# Designing a minibinder, mutant by mutant

The target is the large polyvalent-protein-associated domain-containing protein.

Target sequence: MATLRETASSYANEIREGIAWVVVWKTGRGWNASAFWLSCDTDVFEDDDLPEVRKILEQDPNAVMINGYYCGHLGEDMNVNELAAGIRWHYENGYNRLSNSTALPEEDNTQAIKVIYTFGSDERFPFRGGWVEIVAPSMRDAHAIFRKHYPDRTPGILNCSDYYTEQQFNESDMPITGNRGAFCHCKLSA

Starting binder sequence: MRLTAAQNKQIHKKLKRLAKVDDAAFDAIGRPLMREYIKLRRREKAISEADDDSPEAIAITKRLREISDEVTAELEAYDRKTGQ

Every structure and binding effect described here is predicted by computer, not measured in an experiment.

## Mutant 1

K20->R + F26->N makes a poorer predicted binder than the starting design, which is the reference until a mutant improves on it. In the reference, K20 on binder helix 1 forms a salt bridge with target D48, and F26 on helix 2 rests against target W37. Arginine keeps the charge, so the lost aromatic ring is a tempting explanation, but the model cannot place this mutant reliably.

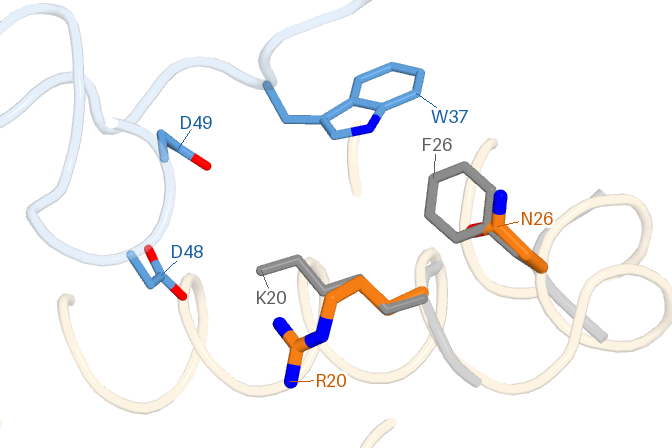
K20->R + F26->N laid onto the reference pose, with old side chains in gray, new ones in orange, and target W37, D48 and D49 in blue. Only one of the repeated predictions is pictured each time, with dashes for its possible hydrogen bonds; a bond that most other predictions lack is treated as absent in the text.

## Mutant 2

With A19->E + I38->M + R41->I + R42->Y, the design is far less likely to bind, by the model. Binder I38 normally sits against target I19 and L38, while binder R42 hydrogen-bonds to the backbone of target G18 and leans on Y69. The new contacts are uncertain, but removing arginines and adding a glutamate probably suits this acidic site badly.

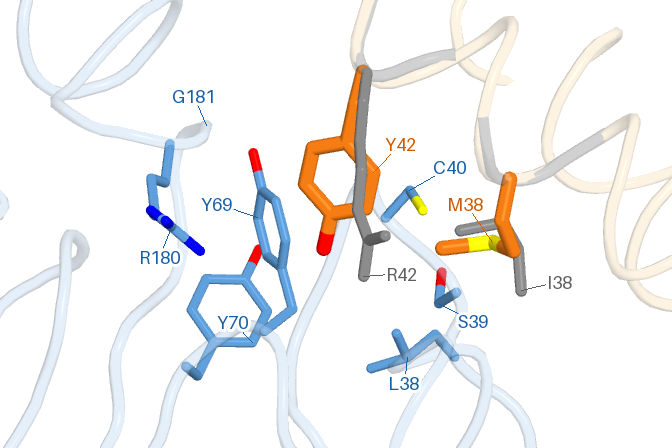
I38->M + R42->Y on the reference pose, near target L38, S39, C40 and Y69.

## Mutant 3

R41->G + R42->Q gives a poorer predicted binder. Binder R41 only grazes target C40, but replacing it with glycine may loosen helix 2. Glutamine is shorter than the binder's R42 and might not reach the backbone of target G18. Both ideas are inferences, since the mutant has no dependable pose.

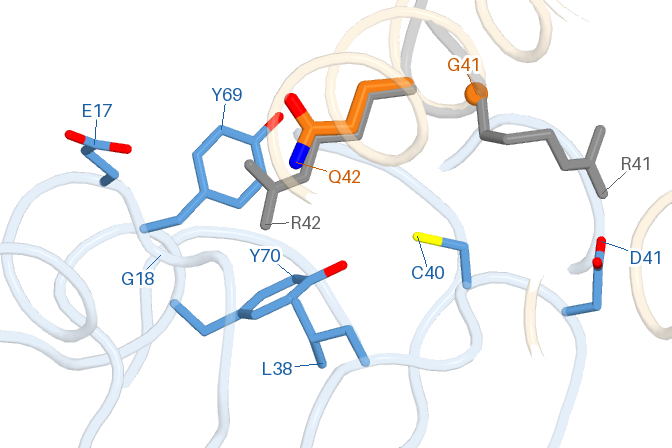
R41->G + R42->Q overlaid on the reference pose, with target E17, G18, C40 and D41.

## Mutant 4

N8->Q + K9->D + K20->V + R35->K is a much poorer predicted binder. In the reference, binder K9, K20 and R35 pair with target E46, D48 and E17, respectively. Where the mutant sits is unclear, but aspartate at position 9 could turn attraction into repulsion, and valine at 20 cannot form a salt bridge.

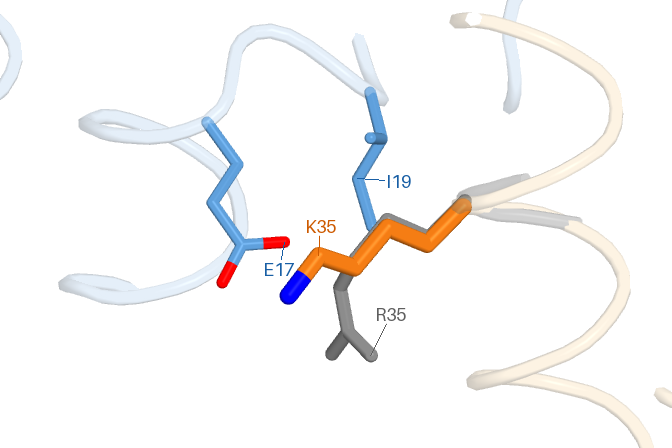
R35->K on the reference pose, beside target E17 and I19.

## Mutant 5

By the model, F26->N + K45->L leaves the design much less likely to bind. Binder K45 forms a salt bridge with target D41 and a hydrogen bond to the backbone of target C40. A leucine side chain can do neither, and binder N26 lacks the ring that meets target W37. The model settles on no arrangement, perhaps because widely separated parts of helix 2 lose their hold together.

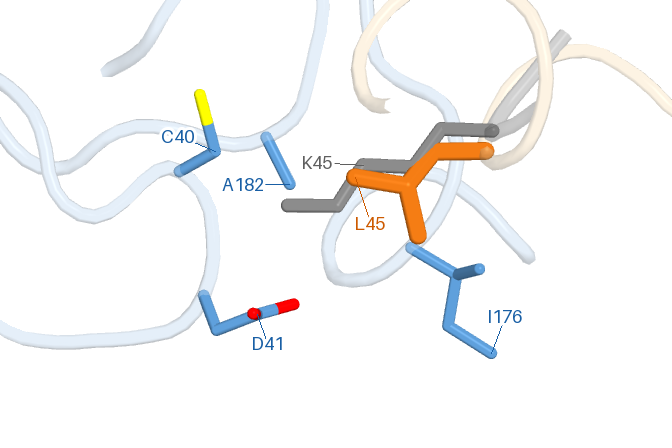
K45->L laid onto the reference pose, with target C40, D41, I176 and A182.

## Mutant 6

K16->Y + K20->E + R31->G + R41->Q produces a far poorer predicted binder. The reference pairs binder K16 with target D48 and D49, binder K20 with target D48, and binder R31 with target E14. Every substitution removes a positive charge, and binder E20 would face another acid. A charge mismatch is plausible, although the new contacts are unresolved.

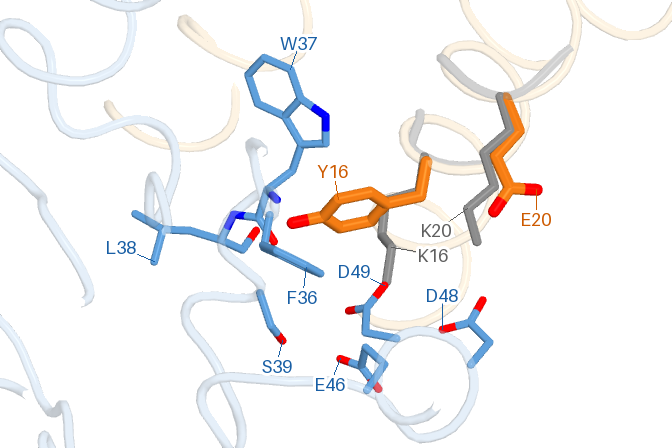
K16->Y + K20->E on the reference pose, near target W37, E46, D48 and D49.

## Mutant 7

The K20->R + R41->H mutant is less likely to bind, according to the model. Arginine could in principle preserve the salt bridge from binder position 20 to target D48, and binder R41 has only a glancing contact with target C40 to lose. The old contacts do not explain the result, and there is no trustworthy new pose to consult.

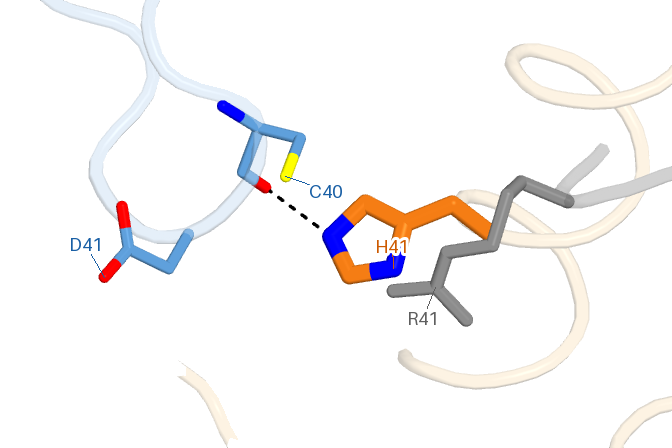
R41->H beside target C40 and D41.

## Mutant 8

A19->V + K20->I yields a poorer predicted binder. Binder A19 just brushes target W37, so valine might add some packing, but isoleucine gives up the charge that binder K20 offers target D48. Both new residues are also beta-branched, a shape that helices tend to disfavor. Either cost could matter, as the mutant's placement is uncertain.

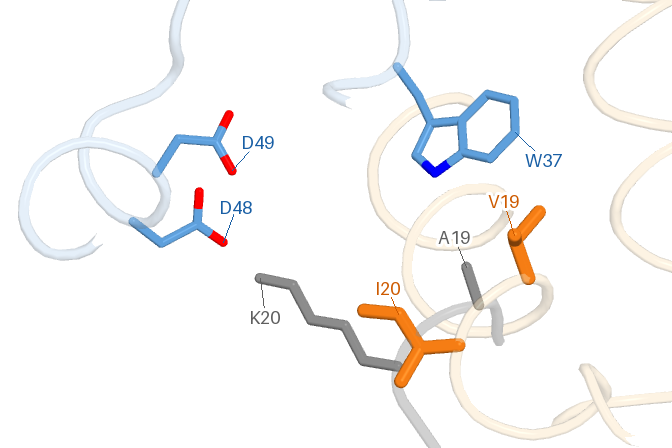
A19->V + K20->I overlaid on the reference pose, with target W37, D48 and D49.

## Mutant 9

The model finds F26->W + K45->Y less likely to bind than the reference. Tryptophan may be too bulky for the spot where binder F26 meets target W37. Tyrosine can donate a hydrogen bond but cannot replace the salt bridge from binder K45 to target D41. Neither new ring can be located with confidence.

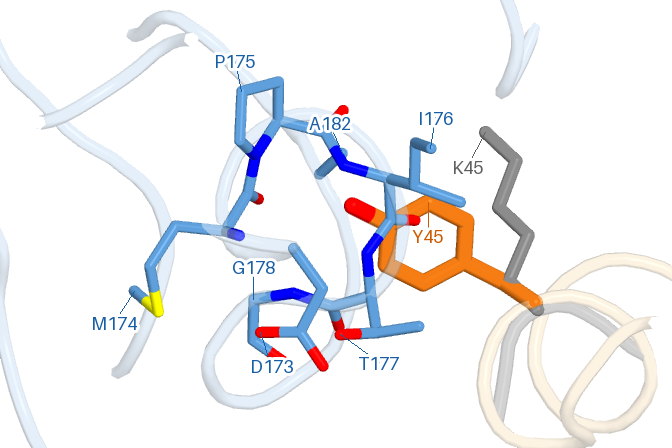
K45->Y on the reference pose, with target D173 through G178 and A182.

## Mutant 10

K9->E + K20->M + F26->L + K45->F is a poorer predicted binder. The binder lysines that pair with target E46, D48 and D41 all become acidic or hydrophobic, while leucine replaces the ring against target W37. No clear pose emerges, which suggests that greasy side chains do not make up for the lost charges.

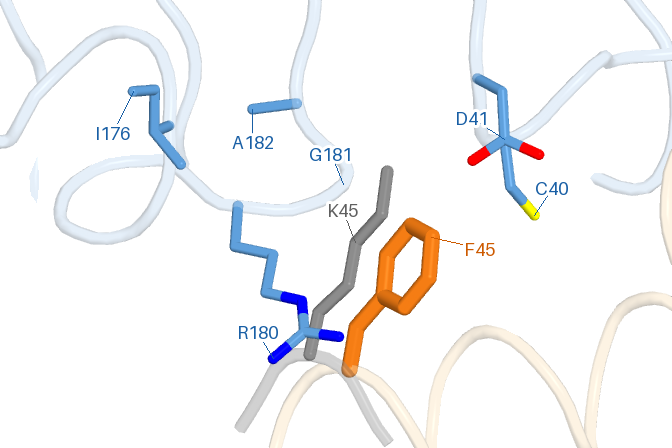
K45->F among target C40, D41, I176 and R180.

## Mutant 11

With K20->N + R41->H, the design is a much poorer predicted binder. It differs from mutant 7 only at binder position 20, so the steeper fall points to asparagine serving less well there than arginine. Neither mutant is placed reliably, but a long, positive side chain is a more natural partner for target D48 than a short, neutral one.

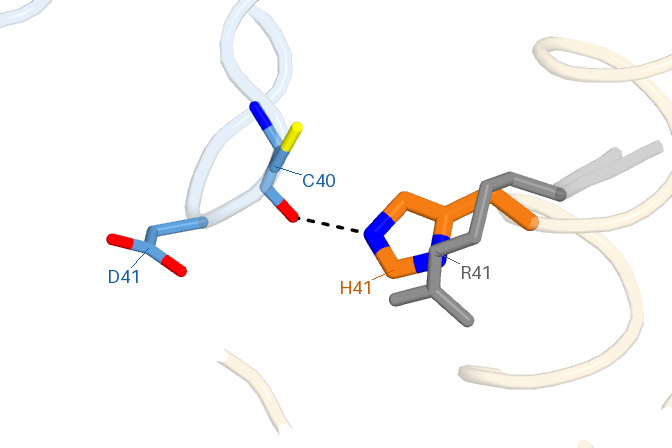
R41->H with target C40 and D41.

## Mutant 12

K9->L + F26->I + R31->H + R35->V makes binding less likely, by the model. In the reference, binder R35 lies along target E17 and I19 while pairing its charged tip with E17, a double role that valine cannot fill. The salt bridges from binder K9 and R31 to target E46 and E14 are probably lost too, though the mutant's own contacts remain unknown.

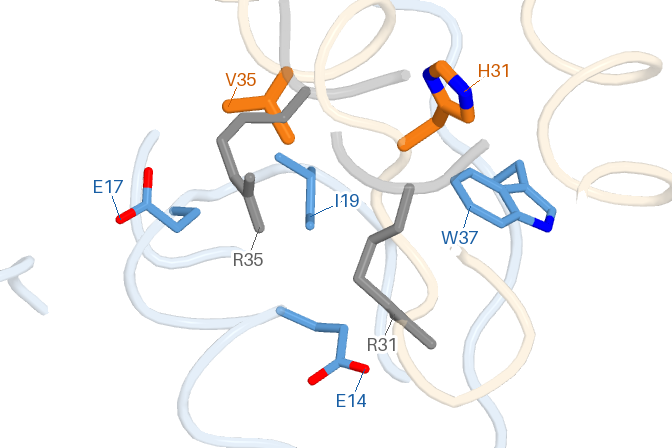
R31->H + R35->V near target E14, E17, I19 and W37.

## Mutant 13

H12->F + K14->E gives a far better predicted binder and becomes the reference. The binder's old H12 touches target L38 and S39 and hydrogen-bonds to the L38 backbone. Phenylalanine gives up that bond but covers a wider patch of the target: W37, L38, S39 and E46.

The pose also shifts. Binder A19 and K20 now press against target W37, and K20 hydrogen-bonds to the backbone of target A35. In exchange, binder F26, I38 and R42 lose their packing with target W37, L38 and Y69, respectively. The more hydrophobic ring is the likelier cause of the gain, since binder position 14 makes no lasting contact before or after, but neither substitution is tested alone.

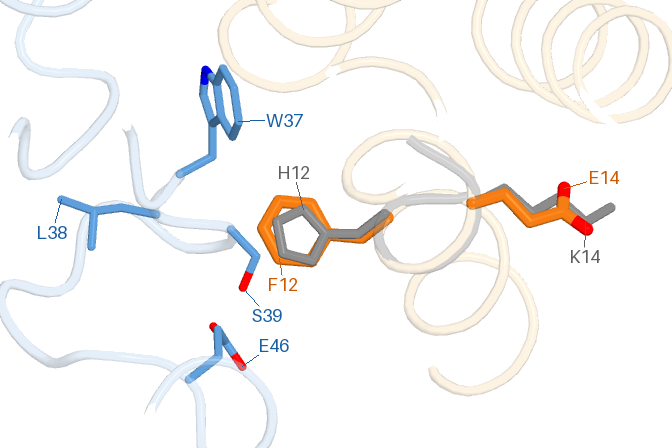
H12->F + K14->E, with the earlier binder laid onto the mutant's pose, beside target W37, L38, S39 and E46.

## Mutant 14

Adding N8->L + A25->E + D27->Q + P32->K makes the design much more likely to bind, by the model, and this mutant becomes the reference. None of these binder positions holds a stable contact with the target before or after, although binder R41 gains a salt bridge with target D41.

The effect therefore seems indirect. Proline interrupts a helix's backbone hydrogen bonds, so replacing binder P32 may steady helix 2. Leucine and glutamine also favor helices more than asparagine and aspartate do. The individual contributions cannot be separated.

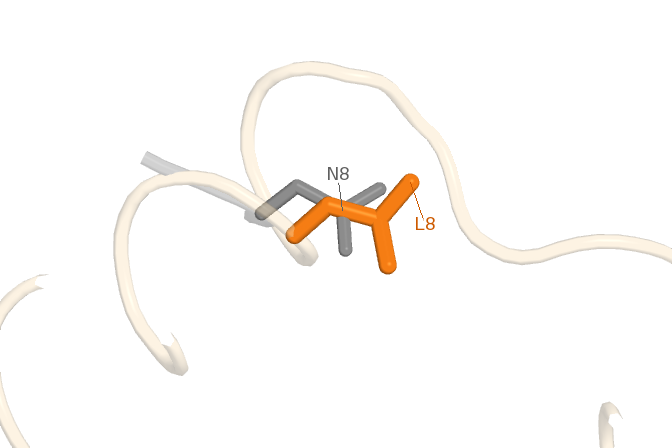
N8->L, with no target residue near enough to draw.

## Mutant 15

K20->Y + K39->R + A50->D + A57->S is a far poorer predicted binder than the new reference. By now, binder K20 hydrogen-bonds to target S34 and the A35 backbone, lies against W37 and forms a salt bridge with E52. Tyrosine is unlikely to reproduce that combination. It is the main suspect, because binder position 39 keeps its charge for target E17 and positions 50 and 57 have no regular contacts to lose, but the mutant's pose is too uncertain to confirm this.

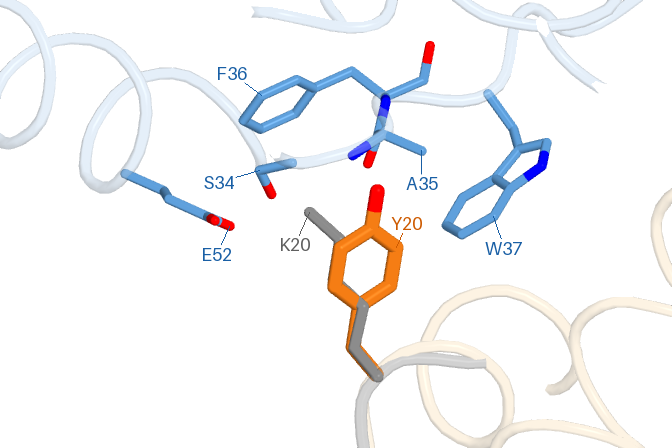
K20->Y on the reference pose, with target S34, A35, W37 and E52.

## Mutant 16

According to the model, R35->K + I38->V is far less likely to bind. Binder K35 keeps the salt bridge with target E17 and the packing against E17 and I19, but loses arginine's contact with target N13. Binder V38, a carbon smaller than isoleucine, still touches target I19 but no longer reaches W37. Both substitutions are conservative, so size and reach appear to matter here as well as chemical class.

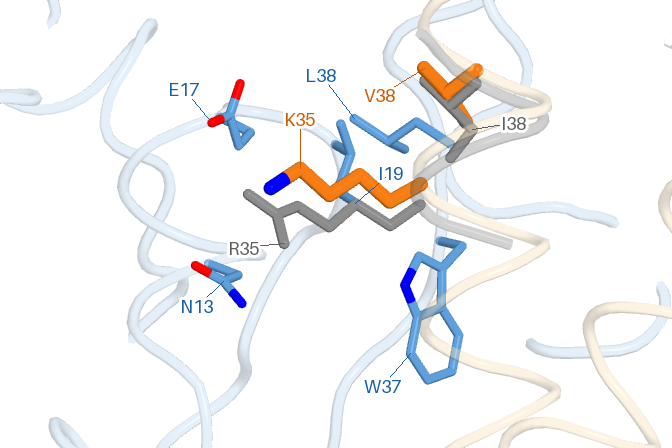
R35->K + I38->V beside target N13, E17, I19 and W37.

## Mutant 17

F12->M + K45->H results in a poorer predicted binder. Binder M12 retains contact with target W37 but loses L38, S39 and E46, suggesting that a flexible chain covers this patch less well than a flat ring. Binder H45 touches target C40 and D41 and hydrogen-bonds to D41, but lysine's salt bridge and its bond to the C40 backbone are gone. Either substitution could account for the decline.

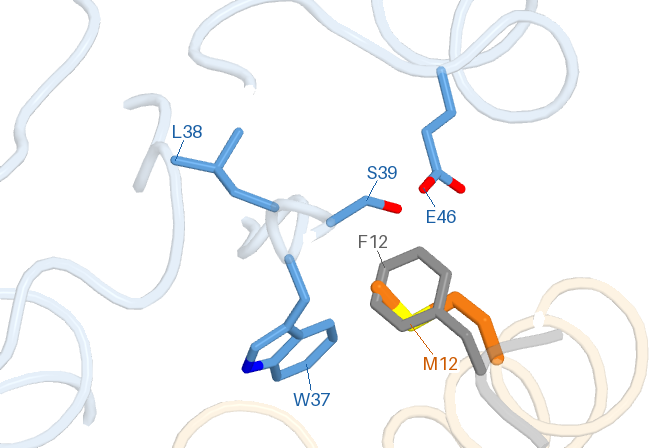
F12->M with target W37, L38, S39 and E46.

## Mutant 18

With F12->Y + R31->Y + K39->Q + R42->Q, the design is much less likely to bind, by the model. In the reference, binder R31 pairs with target E14, hydrogen-bonds to the S10 backbone and rests on Y11 and W37. Binder K39 pairs with target E17, and binder R42 bonds to the backbone of target E17 and G18. Neutralizing these side chains probably undoes much of that network. Without a reliable pose, the added hydroxyl at binder position 12 cannot be judged.

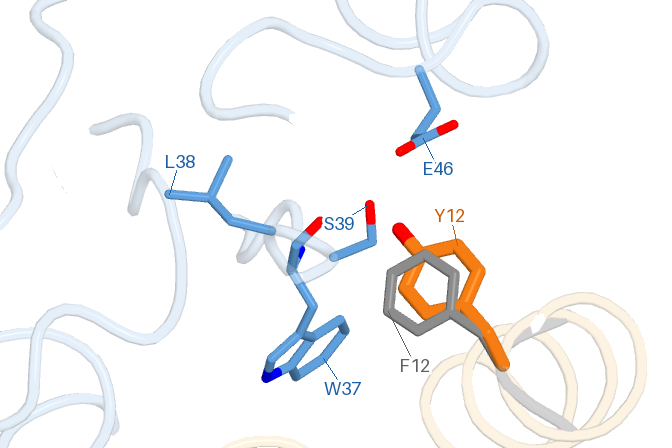
F12->Y laid onto the reference pose, near target W37, L38, S39 and E46.

## What this target wants from a binder

The best design is mutant 14, a far better predicted binder than the start. It carries N8->L + H12->F + K14->E + A25->E + D27->Q + P32->K.

Final binder sequence: MRLTAAQLKQIFKELKRLAKVDDAEFQAIGRKLMREYIKLRRREKAISEADDDSPEAIAITKRLREISDEVTAELEAYDRKTGQ

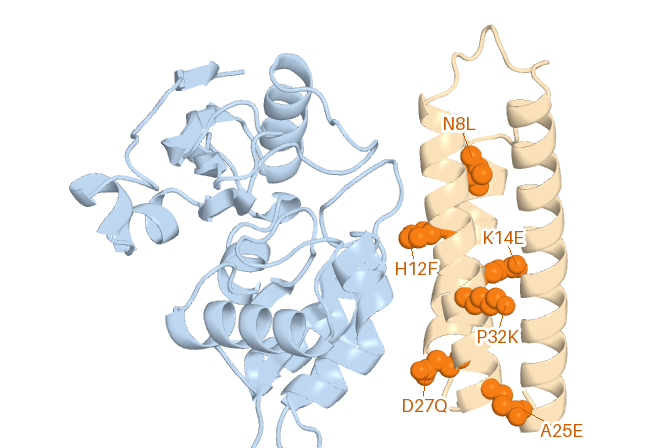
The whole final complex, with the target in pale blue, the binder in pale orange, and side chains that differ from the start as orange spheres.

The predictions favor close packing around target W37, with hydrophobic side chains at binder F12, A19, M34 and I38. Phenylalanine at 12 also spreads over target L38, S39 and E46, and isoleucine at 38 is long enough to span target I19 and W37.

Around that center, they favor long, positive side chains. On helix 1, binder K16 meets target D48 and D49, and binder K20 meets target E52. On helix 2, binder R31 pairs with target E14, binder R35 and K39 with target E17, and binder R41 and K45 with target D41. Binder K20, R31, R42 and K45 also donate hydrogen bonds to the target's backbone. Away from the interface, helix-friendly residues may help hold these groups in place.

Every mutant combines substitutions, so the lessons for single positions remain inferences. Taken together, the predictions argue against neutralizing or reversing the binder's interface charges, replacing its contacting lysines and arginines with aromatic rings, and trimming the side chains at 12, 35 and 38, even when the substitution looks conservative.